Side-chain changes in an antibody Fv designed against HypC/HupF

A phenylalanine on one of the target's strands stands out in this site, with the antibody's heavy chain gathered around its ring. The target is the bacterial hydrogenase assembly chaperone HypC/HupF, and the binder is an Fv. All structures and binding effects here are predicted by a model, and none is an experimental result.

Target sequence: MCLAIPAKLIRVDEQMGTVDVDGIRRDVSLLLLQDAKIGDYLIVHAGFAIHSVDEAEALASLQLLRQMAALPEAQKP

Starting Fv: VH: QVQLVQSGAEVKKPGSSVKVSCKASGYTSTDQVISWVRQAPGQGLEYLGIIAIEYDKTNYNEKFKGRVTITADKSTSTAYMELSSLRSEDTAVYYCARNGAYDLFTLDLMEVWGQGTMVTVSS VL: DVVMTQSPLSLPVTLGQPASISCRSSQSVQFSEGKNFLYWFQQRPGQSPRRLIYEASNRSSGVPDRFSGSGSGTDFTLKISRVEAEDVGVYYCMQALHLPLTFGQGTKLEIK

Structure prediction before any mutation:
Amino acid sequence: MCLAIPAKLIRVDEQMGTVDVDGIRRDVSLLLLQDAKIGDYLIVHAGFAIHSVDEAEALASLQLLRQMAALPEAQKP
Amino acid sequence: QVQLVQSGAEVKKPGSSVKVSCKASGYTSTDQVISWVRQAPGQGLEYLGIIAIEYDKTNYNEKFKGRVTITADKSTSTAYMELSSLRSEDTAVYYCARNGAYDLFTLDLMEVWGQGTMVTVSS
Amino acid sequence: DVVMTQSPLSLPVTLGQPASISCRSSQSVQFSEGKNFLYWFQQRPGQSPRRLIYEASNRSSGVPDRFSGSGSGTDFTLKISRVEAEDVGVYYCMQALHLPLTFGQGTKLEIK
């Protein structure tokens, strides 16, 4: 089972964005989610933001992931 | 190894539509992102659109919006590109291409290409 | 649309000699983390394109190390350190920062 890691959109420049994943900044393509806005929590797949999730749901998911003590890697499935 | 196999060549009349299929085979991945690109005879490459199959999310080159529809059947790992209201300048080889090795944050576009589908539009 | 301009358009090269292809974009393809969304493809005669380089400088799997990509912002270069007979074909750059994704017009590499 692949865990979806919600990532907070903190910068947008046309079709690219920067997301924050628990303090780590990564670049993502917004090509498939053009209505994304700064502050949205996004699900990322293969370098693309795919859809947004509710903030409460995202924070709950992040808290659960922290409680599980580890993910193998945020950038590898 | 992942391979992309496209449907066969088609000859069409102006005003009709064509639907090209692109099937990913080999090892499964539900996480496929398929781009569509065309190449008119003797010409360069032109982007048409893209689909994330698992999520049914698309983006289209605005030049073709209204004429191009990209869909997928994730149960068969097959993407489709349909181009309507065909004109003679739509004569081209149509390629599908998928992203490379899976990495959440690497934009690994168009690593694996299909064999191409020749679409000829003539009166 | 972002225009990708390749130079030269025709590149005759002697076997074993280096080759260099330039690609310039009408807008920067560099993003905030210093990543450049620039890609290189090779199309051998009668074949589908093959990706050589992704994100400006990373070689795709199976691509010989004689191919290298460099550059940033608006100016990019594909280099072949020693041209082999199998390198004949057309080379395209592509940008993926701006919509729509756009390709260069191609550079035809020939053995002279």

Numbering runs sequentially along each chain and follows no antibody scheme. Binder residues are labelled heavy or light. Each step makes one change to the baseline, meaning the best design so far.

The first step is heavy Y102M, in CDR-H3, where the tyrosine rests against target H45. Predicted affinity is about the same, so the baseline stays. The methionine finds no steady partner on the target, which suggests that the tyrosine's contact contributes little.

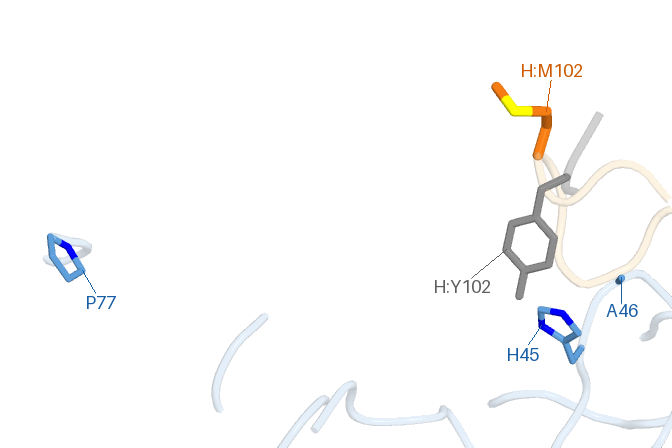
Heavy Y102M near target H45, A46 and P77, with the old side chain in gray, the new one in orange and target residues in blue. Here and below, any dashes link polar atoms that lie close in one sampled model; some don't hold up in repeat predictions, and the text doesn't count them.

Light S32R, in CDR-L1, replaces a serine that hydrogen-bonds to target T18. The prediction comes out level, and the serine is kept. Arginine forms a salt bridge with target D13 but also lies against the like-charged target R11. Attraction and repulsion may cancel, a common difficulty when opposite charges sit side by side on a surface.

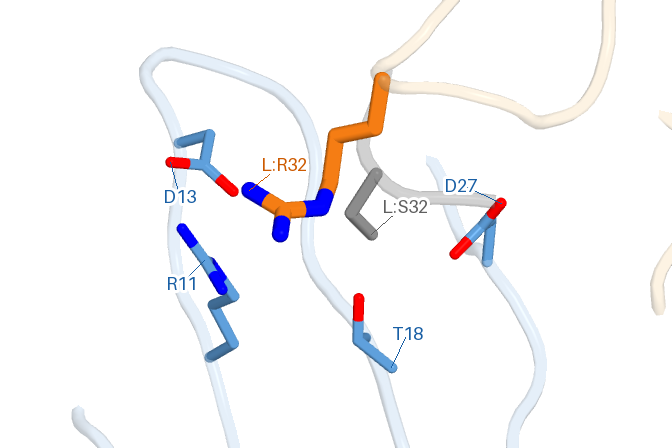
Light S32R with target R11, D13, T18 and D27.

Next is heavy K57R in CDR-H2, where the lysine lies along target L32 and I50. The calculation has no real preference, so lysine stays. Arginine keeps those contacts, reaches target H51 and hydrogen-bonds to the backbone of target I50. The long aliphatic stem common to both residues may be the useful part, since a new hydrogen bond often just replaces one to water.

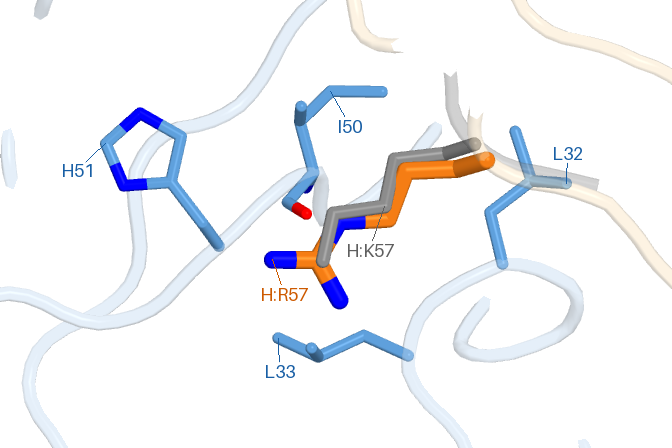
Heavy K57R with target L32, L33, I50 and H51.

Heavy L104E alters a CDR-H3 residue whose backbone hydrogen-bonds to the backbone of target G47. The predicted effect is neutral, and the change is not carried forward. Glutamate preserves that bond, adds hydrogen bonds to the backbone of target A46, and both touches and hydrogen-bonds to target H45. The cost of taking water away from a carboxylate could offset these additions.

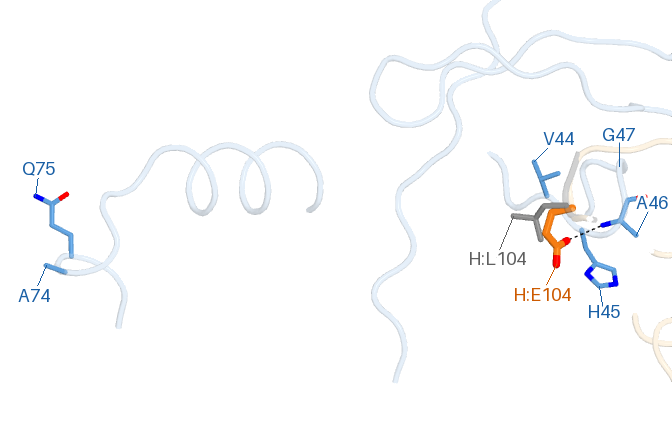
Heavy L104E with target V44, H45, A46 and G47.

Light E33H, in CDR-L1, removes a glutamate that sits against target D27, acid beside acid. By the model, the variant is about as likely to bind as the baseline, which is retained. Histidine touches target T18, R25 and D27 without the like-charge pairing. That repulsion is probably mild to begin with, as the glutamate also loses its contact with D27 in several other variants.

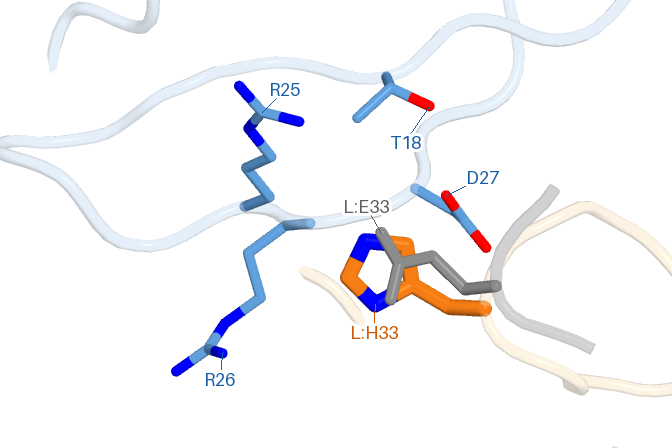
Light E33H with target T18, R25, R26 and D27.

Heavy A52V enlarges a CDR-H2 alanine that only grazes target L32 and I50. It comes out even in the prediction, and alanine remains. Valine makes fuller contact with both and with target H45. Nearby, heavy K57 gains hydrogen bonds to the target backbone while heavy N59 stops packing against target L31, so the added bulk may rearrange the fit without improving it.

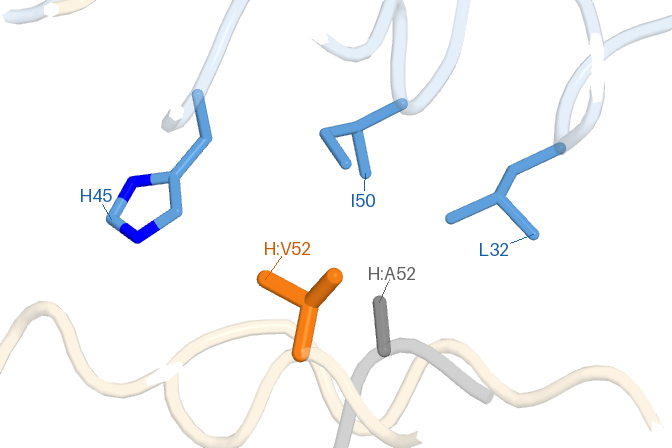
Heavy A52V with target L32, H45 and I50.

Light L97K, in CDR-L3, replaces a leucine that leans on target M16. Predicted affinity is higher, and this becomes the baseline. Lysine still packs against M16. Elsewhere, light S32 gains a hydrogen bond to target D27 and light E33 meets target R25 and R26, while light H98 loses its hydrogen bond to target E14 and CDR-H2 gives up some packing. These mixed shifts do not settle the cause. A plausible reading is that lysine's stem stands in for leucine while its positive tip suits the acidic surroundings, particularly target D13.

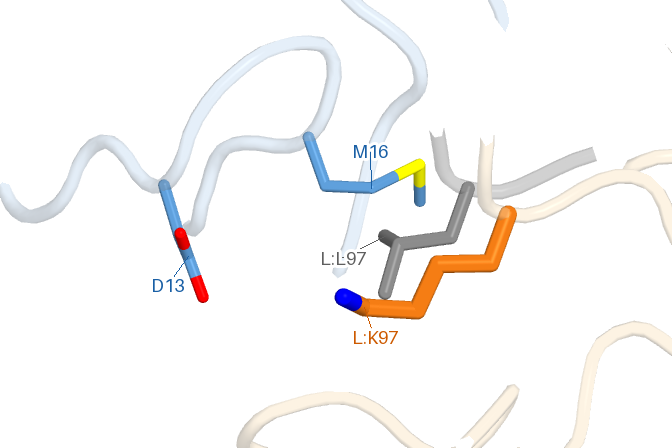
Light L97K with target D13 and M16.

Light L99S, in the same loop, shortens a leucine that touches target Q15 and L31. The variant comes out ahead in the prediction, so the serine joins light K97 in the baseline. It keeps the Q15 contact, lets go of L31 and gains nothing new, so the contacts do not explain the result. Perhaps a small polar residue is easier to accommodate beside the glutamine.

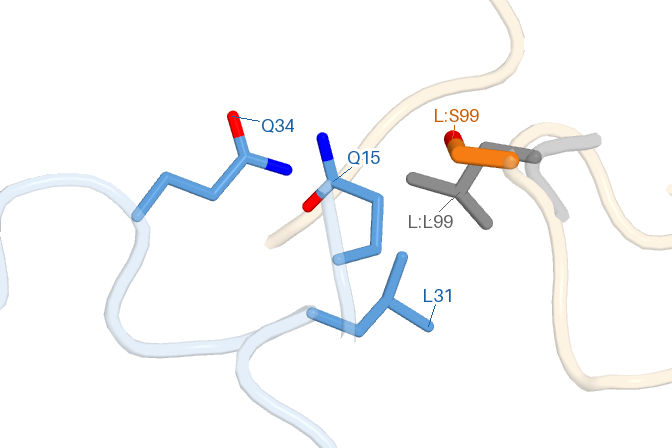
Light L99S with target Q15, L31 and Q34.

Heavy F105W concerns the CDR-H3 ring that sits among target V21, R26, V28 and V44. Predicted affinity hardly moves, and phenylalanine is kept. Tryptophan covers the same residues and extends to target V19. This valine-rich patch appears to accept either aromatic, with the smaller ring already supplying the useful burial.

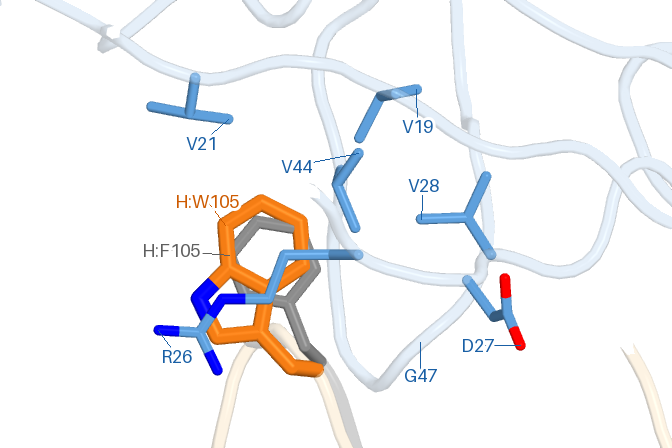
Heavy F105W with target V19, V21, R26, V28 and V44.

Heavy L107Y, also in CDR-H3, replaces a leucine lying across target S29, G47 and F48. The calculation neither favors nor disfavors it, leaving the baseline as it is. Tyrosine holds those contacts and adds target M16, while heavy F105 trades target V28 for V19. There seems to be room for a ring here, but no particular need for one.

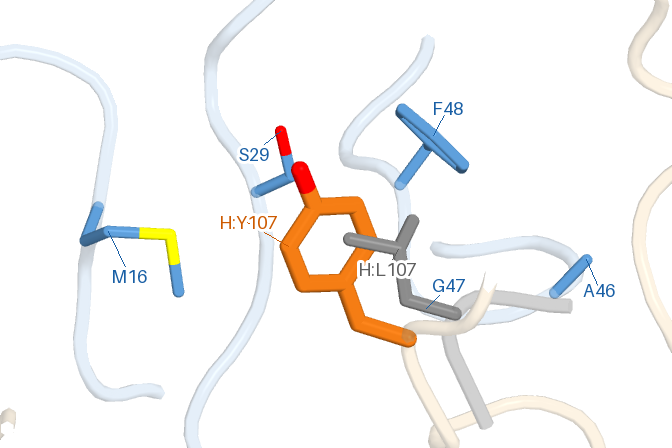
Heavy L107Y with target M16, S29, G47 and F48.

Heavy L104Y returns to the leucine that pairs with target G47 through its main chain. The prediction is a tie, so leucine stays. Tyrosine reaches toward the target's N terminus, touching C2 and I5 and hydrogen-bonding to the backbone of L3, while its own backbone pairs with target A46 and G47. As with glutamate, the main-chain pairing survives and the side-chain additions seem to count for little.

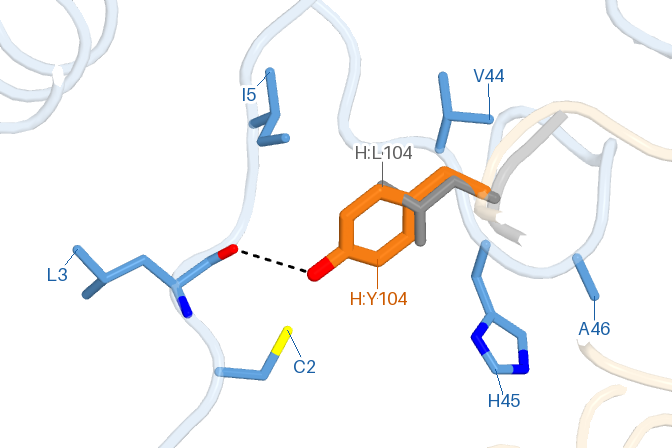
Heavy L104Y with target C2, L3, I5 and V44 to A46.

Heavy L109F changes a CDR-H3 leucine in contact with target F48. The predicted effect is positive, and the change is carried forward alongside light L97K/L99S. The new ring packs against the same F48. Around it, heavy K57 regains target I50 and heavy L107 reaches target M16. Heavy D31 loses its backbone hydrogen bond to target H45, and heavy Y55 and F105 lose touch with target H51 and V28, respectively. The likely benefit is a broader, ring-against-ring fit with F48, although the neighboring adjustments could contribute.

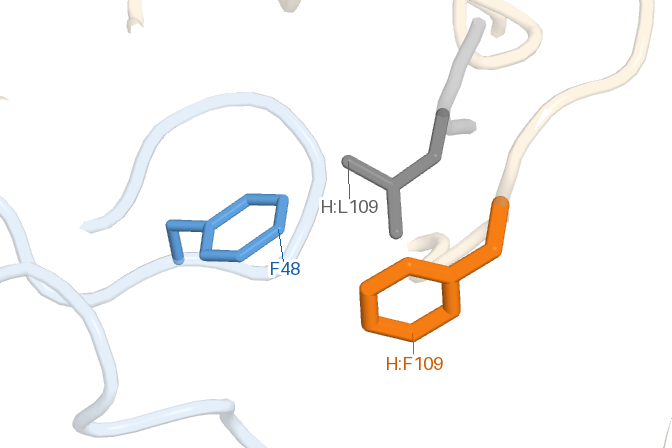
Heavy L109F with target F48.

Heavy L104V is tried on this baseline, where the leucine's backbone pairs with both target A46 and G47. The model finds it no more or less likely to bind, and it is set aside. Valine keeps the pairing and adds contact with target V44. Branching close to the backbone often suits strand-like geometry, but here the pairing apparently needs no such help.

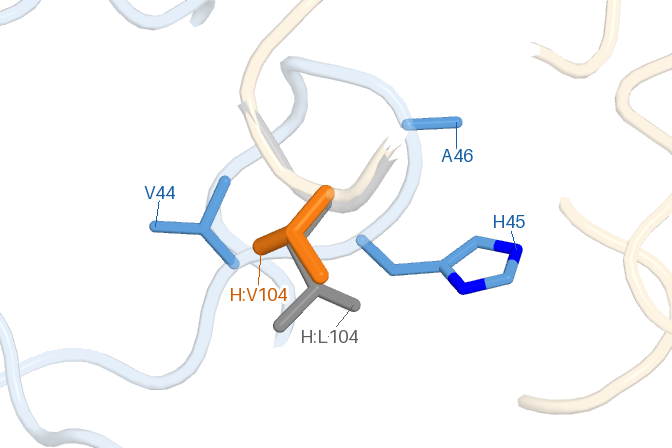
Heavy L104V with target V44, H45 and A46.

Heavy L104Q puts a neutral amide in place of the same leucine, with its backbone bonds to target A46 and G47. Predicted affinity is essentially unchanged, and the baseline holds. Glutamine retains those bonds, touches target V44 and hydrogen-bonds to the backbone of target I5. This again points to a position that works mainly through its main chain.

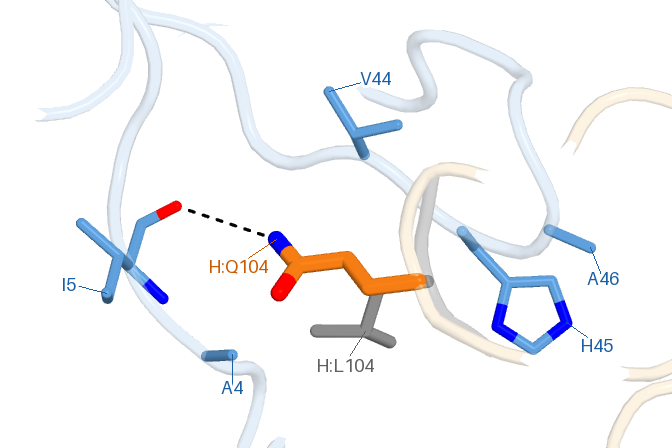
Heavy L104Q with target A4, I5 and V44 to A46.

Heavy I50F, in CDR-H2, replaces an isoleucine nestled against target L31 and F48. It is disfavored by the calculation, so isoleucine stays. Phenylalanine touches both residues plus target L32, and heavy K57 gains a hydrogen bond to the backbone of target I50, so the contacts alone do not account for the setback. One possibility is crowding, since a rigid ring must share the space around target F48 with heavy V33, L107 and F109.

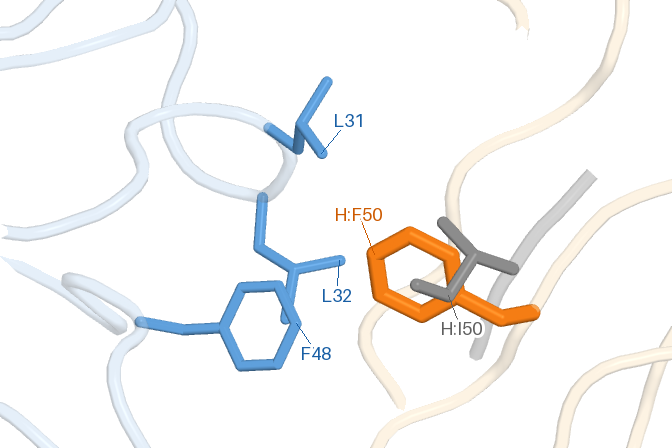
Heavy I50F with target L31, L32 and F48.

Heavy L104E now comes up on the current baseline, where the leucine already has backbone bonds to target A46 and G47. It finishes level in the prediction and is not adopted. Glutamate makes the same contacts as before, including the hydrogen bond to target H45. Getting this result in two backgrounds supports the idea that the side chain has little net influence.

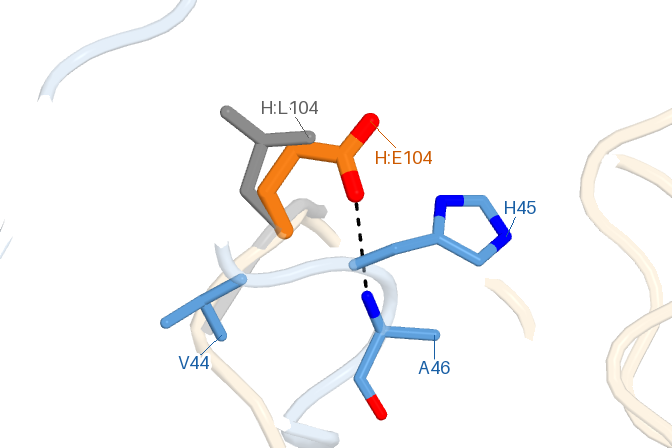
Heavy L104E with target V44, H45 and A46.

Light Q27G strips the side chain from a CDR-L1 glutamine that just brushes target E14. The predicted effect is negligible, and glutamine is retained. Glycine has no lasting contact with the target, and the position is probably too peripheral to matter much.

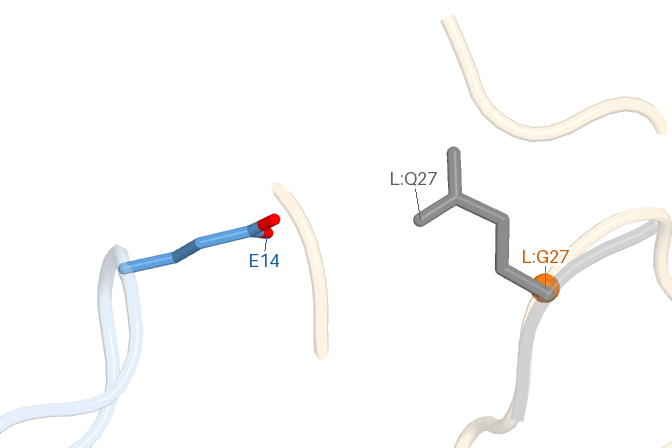
Light Q27G with target E14.

The best design overall carries light L97K/L99S and heavy L109F. It comes out far ahead of the starting Fv in the prediction, and its modelled interface is of moderate confidence.

Final Fv: VH: QVQLVQSGAEVKKPGSSVKVSCKASGYTSTDQVISWVRQAPGQGLEYLGIIAIEYDKTNYNEKFKGRVTITADKSTSTAYMELSSLRSEDTAVYYCARNGAYDLFTLDFMEVWGQGTMVTVSS VL: DVVMTQSPLSLPVTLGQPASISCRSSQSVQFSEGKNFLYWFQQRPGQSPRRLIYEASNRSSGVPDRFSGSGSGTDFTLKISRVEAEDVGVYYCMQAKHSPLTFGQGTKLEIK

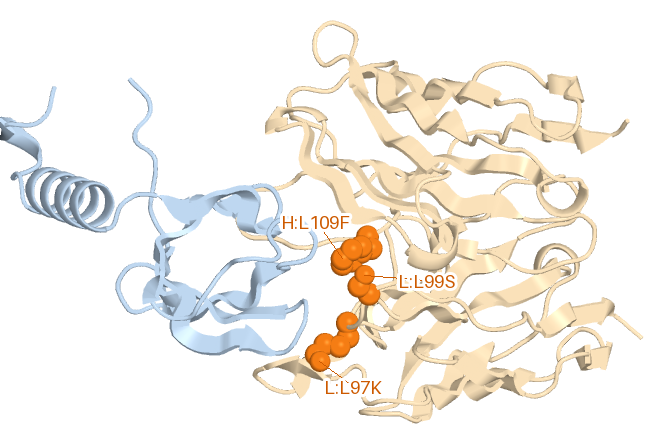
The whole final complex, with the target in pale blue, the binder in pale orange and the side chains of light L97K/L99S and heavy L109F as orange spheres.

Against this target, the predictions favor a fitted hydrophobic cluster around target F48, built from heavy V33, I50, L107 and F109. They prefer phenylalanine over leucine at heavy 109, but isoleucine over phenylalanine at heavy 50. Beside this cluster, heavy Y55 and K57 cover target H45, I50 and L32, and heavy N59 hydrogen-bonds to the backbone of target L31. Heavy 105 lays an aromatic ring on target V21, R26 and V44, with phenylalanine and tryptophan serving about equally. Heavy 104 supplies backbone hydrogen bonds to target A46 and G47 and tolerates every side chain tried.

On the light chain, the predictions favor packing around target M16, supplied by light F31, F37 and K97, with positive or polar groups facing the neighboring acids. In the final model, light K97 forms a salt bridge with target D13, light K35 forms one with target D27, and light S32 and H98 hydrogen-bond to target D27 and E14, respectively. At light 99, a small polar serine is preferred to leucine, even though it has no steady target contact in the final model.

The change to avoid, by the calculation, is a bulky ring at heavy 50. The predictions also give no reason to place a positive charge where it meets target R11 along with D13, or to enlarge a side chain merely so that it touches more of the target.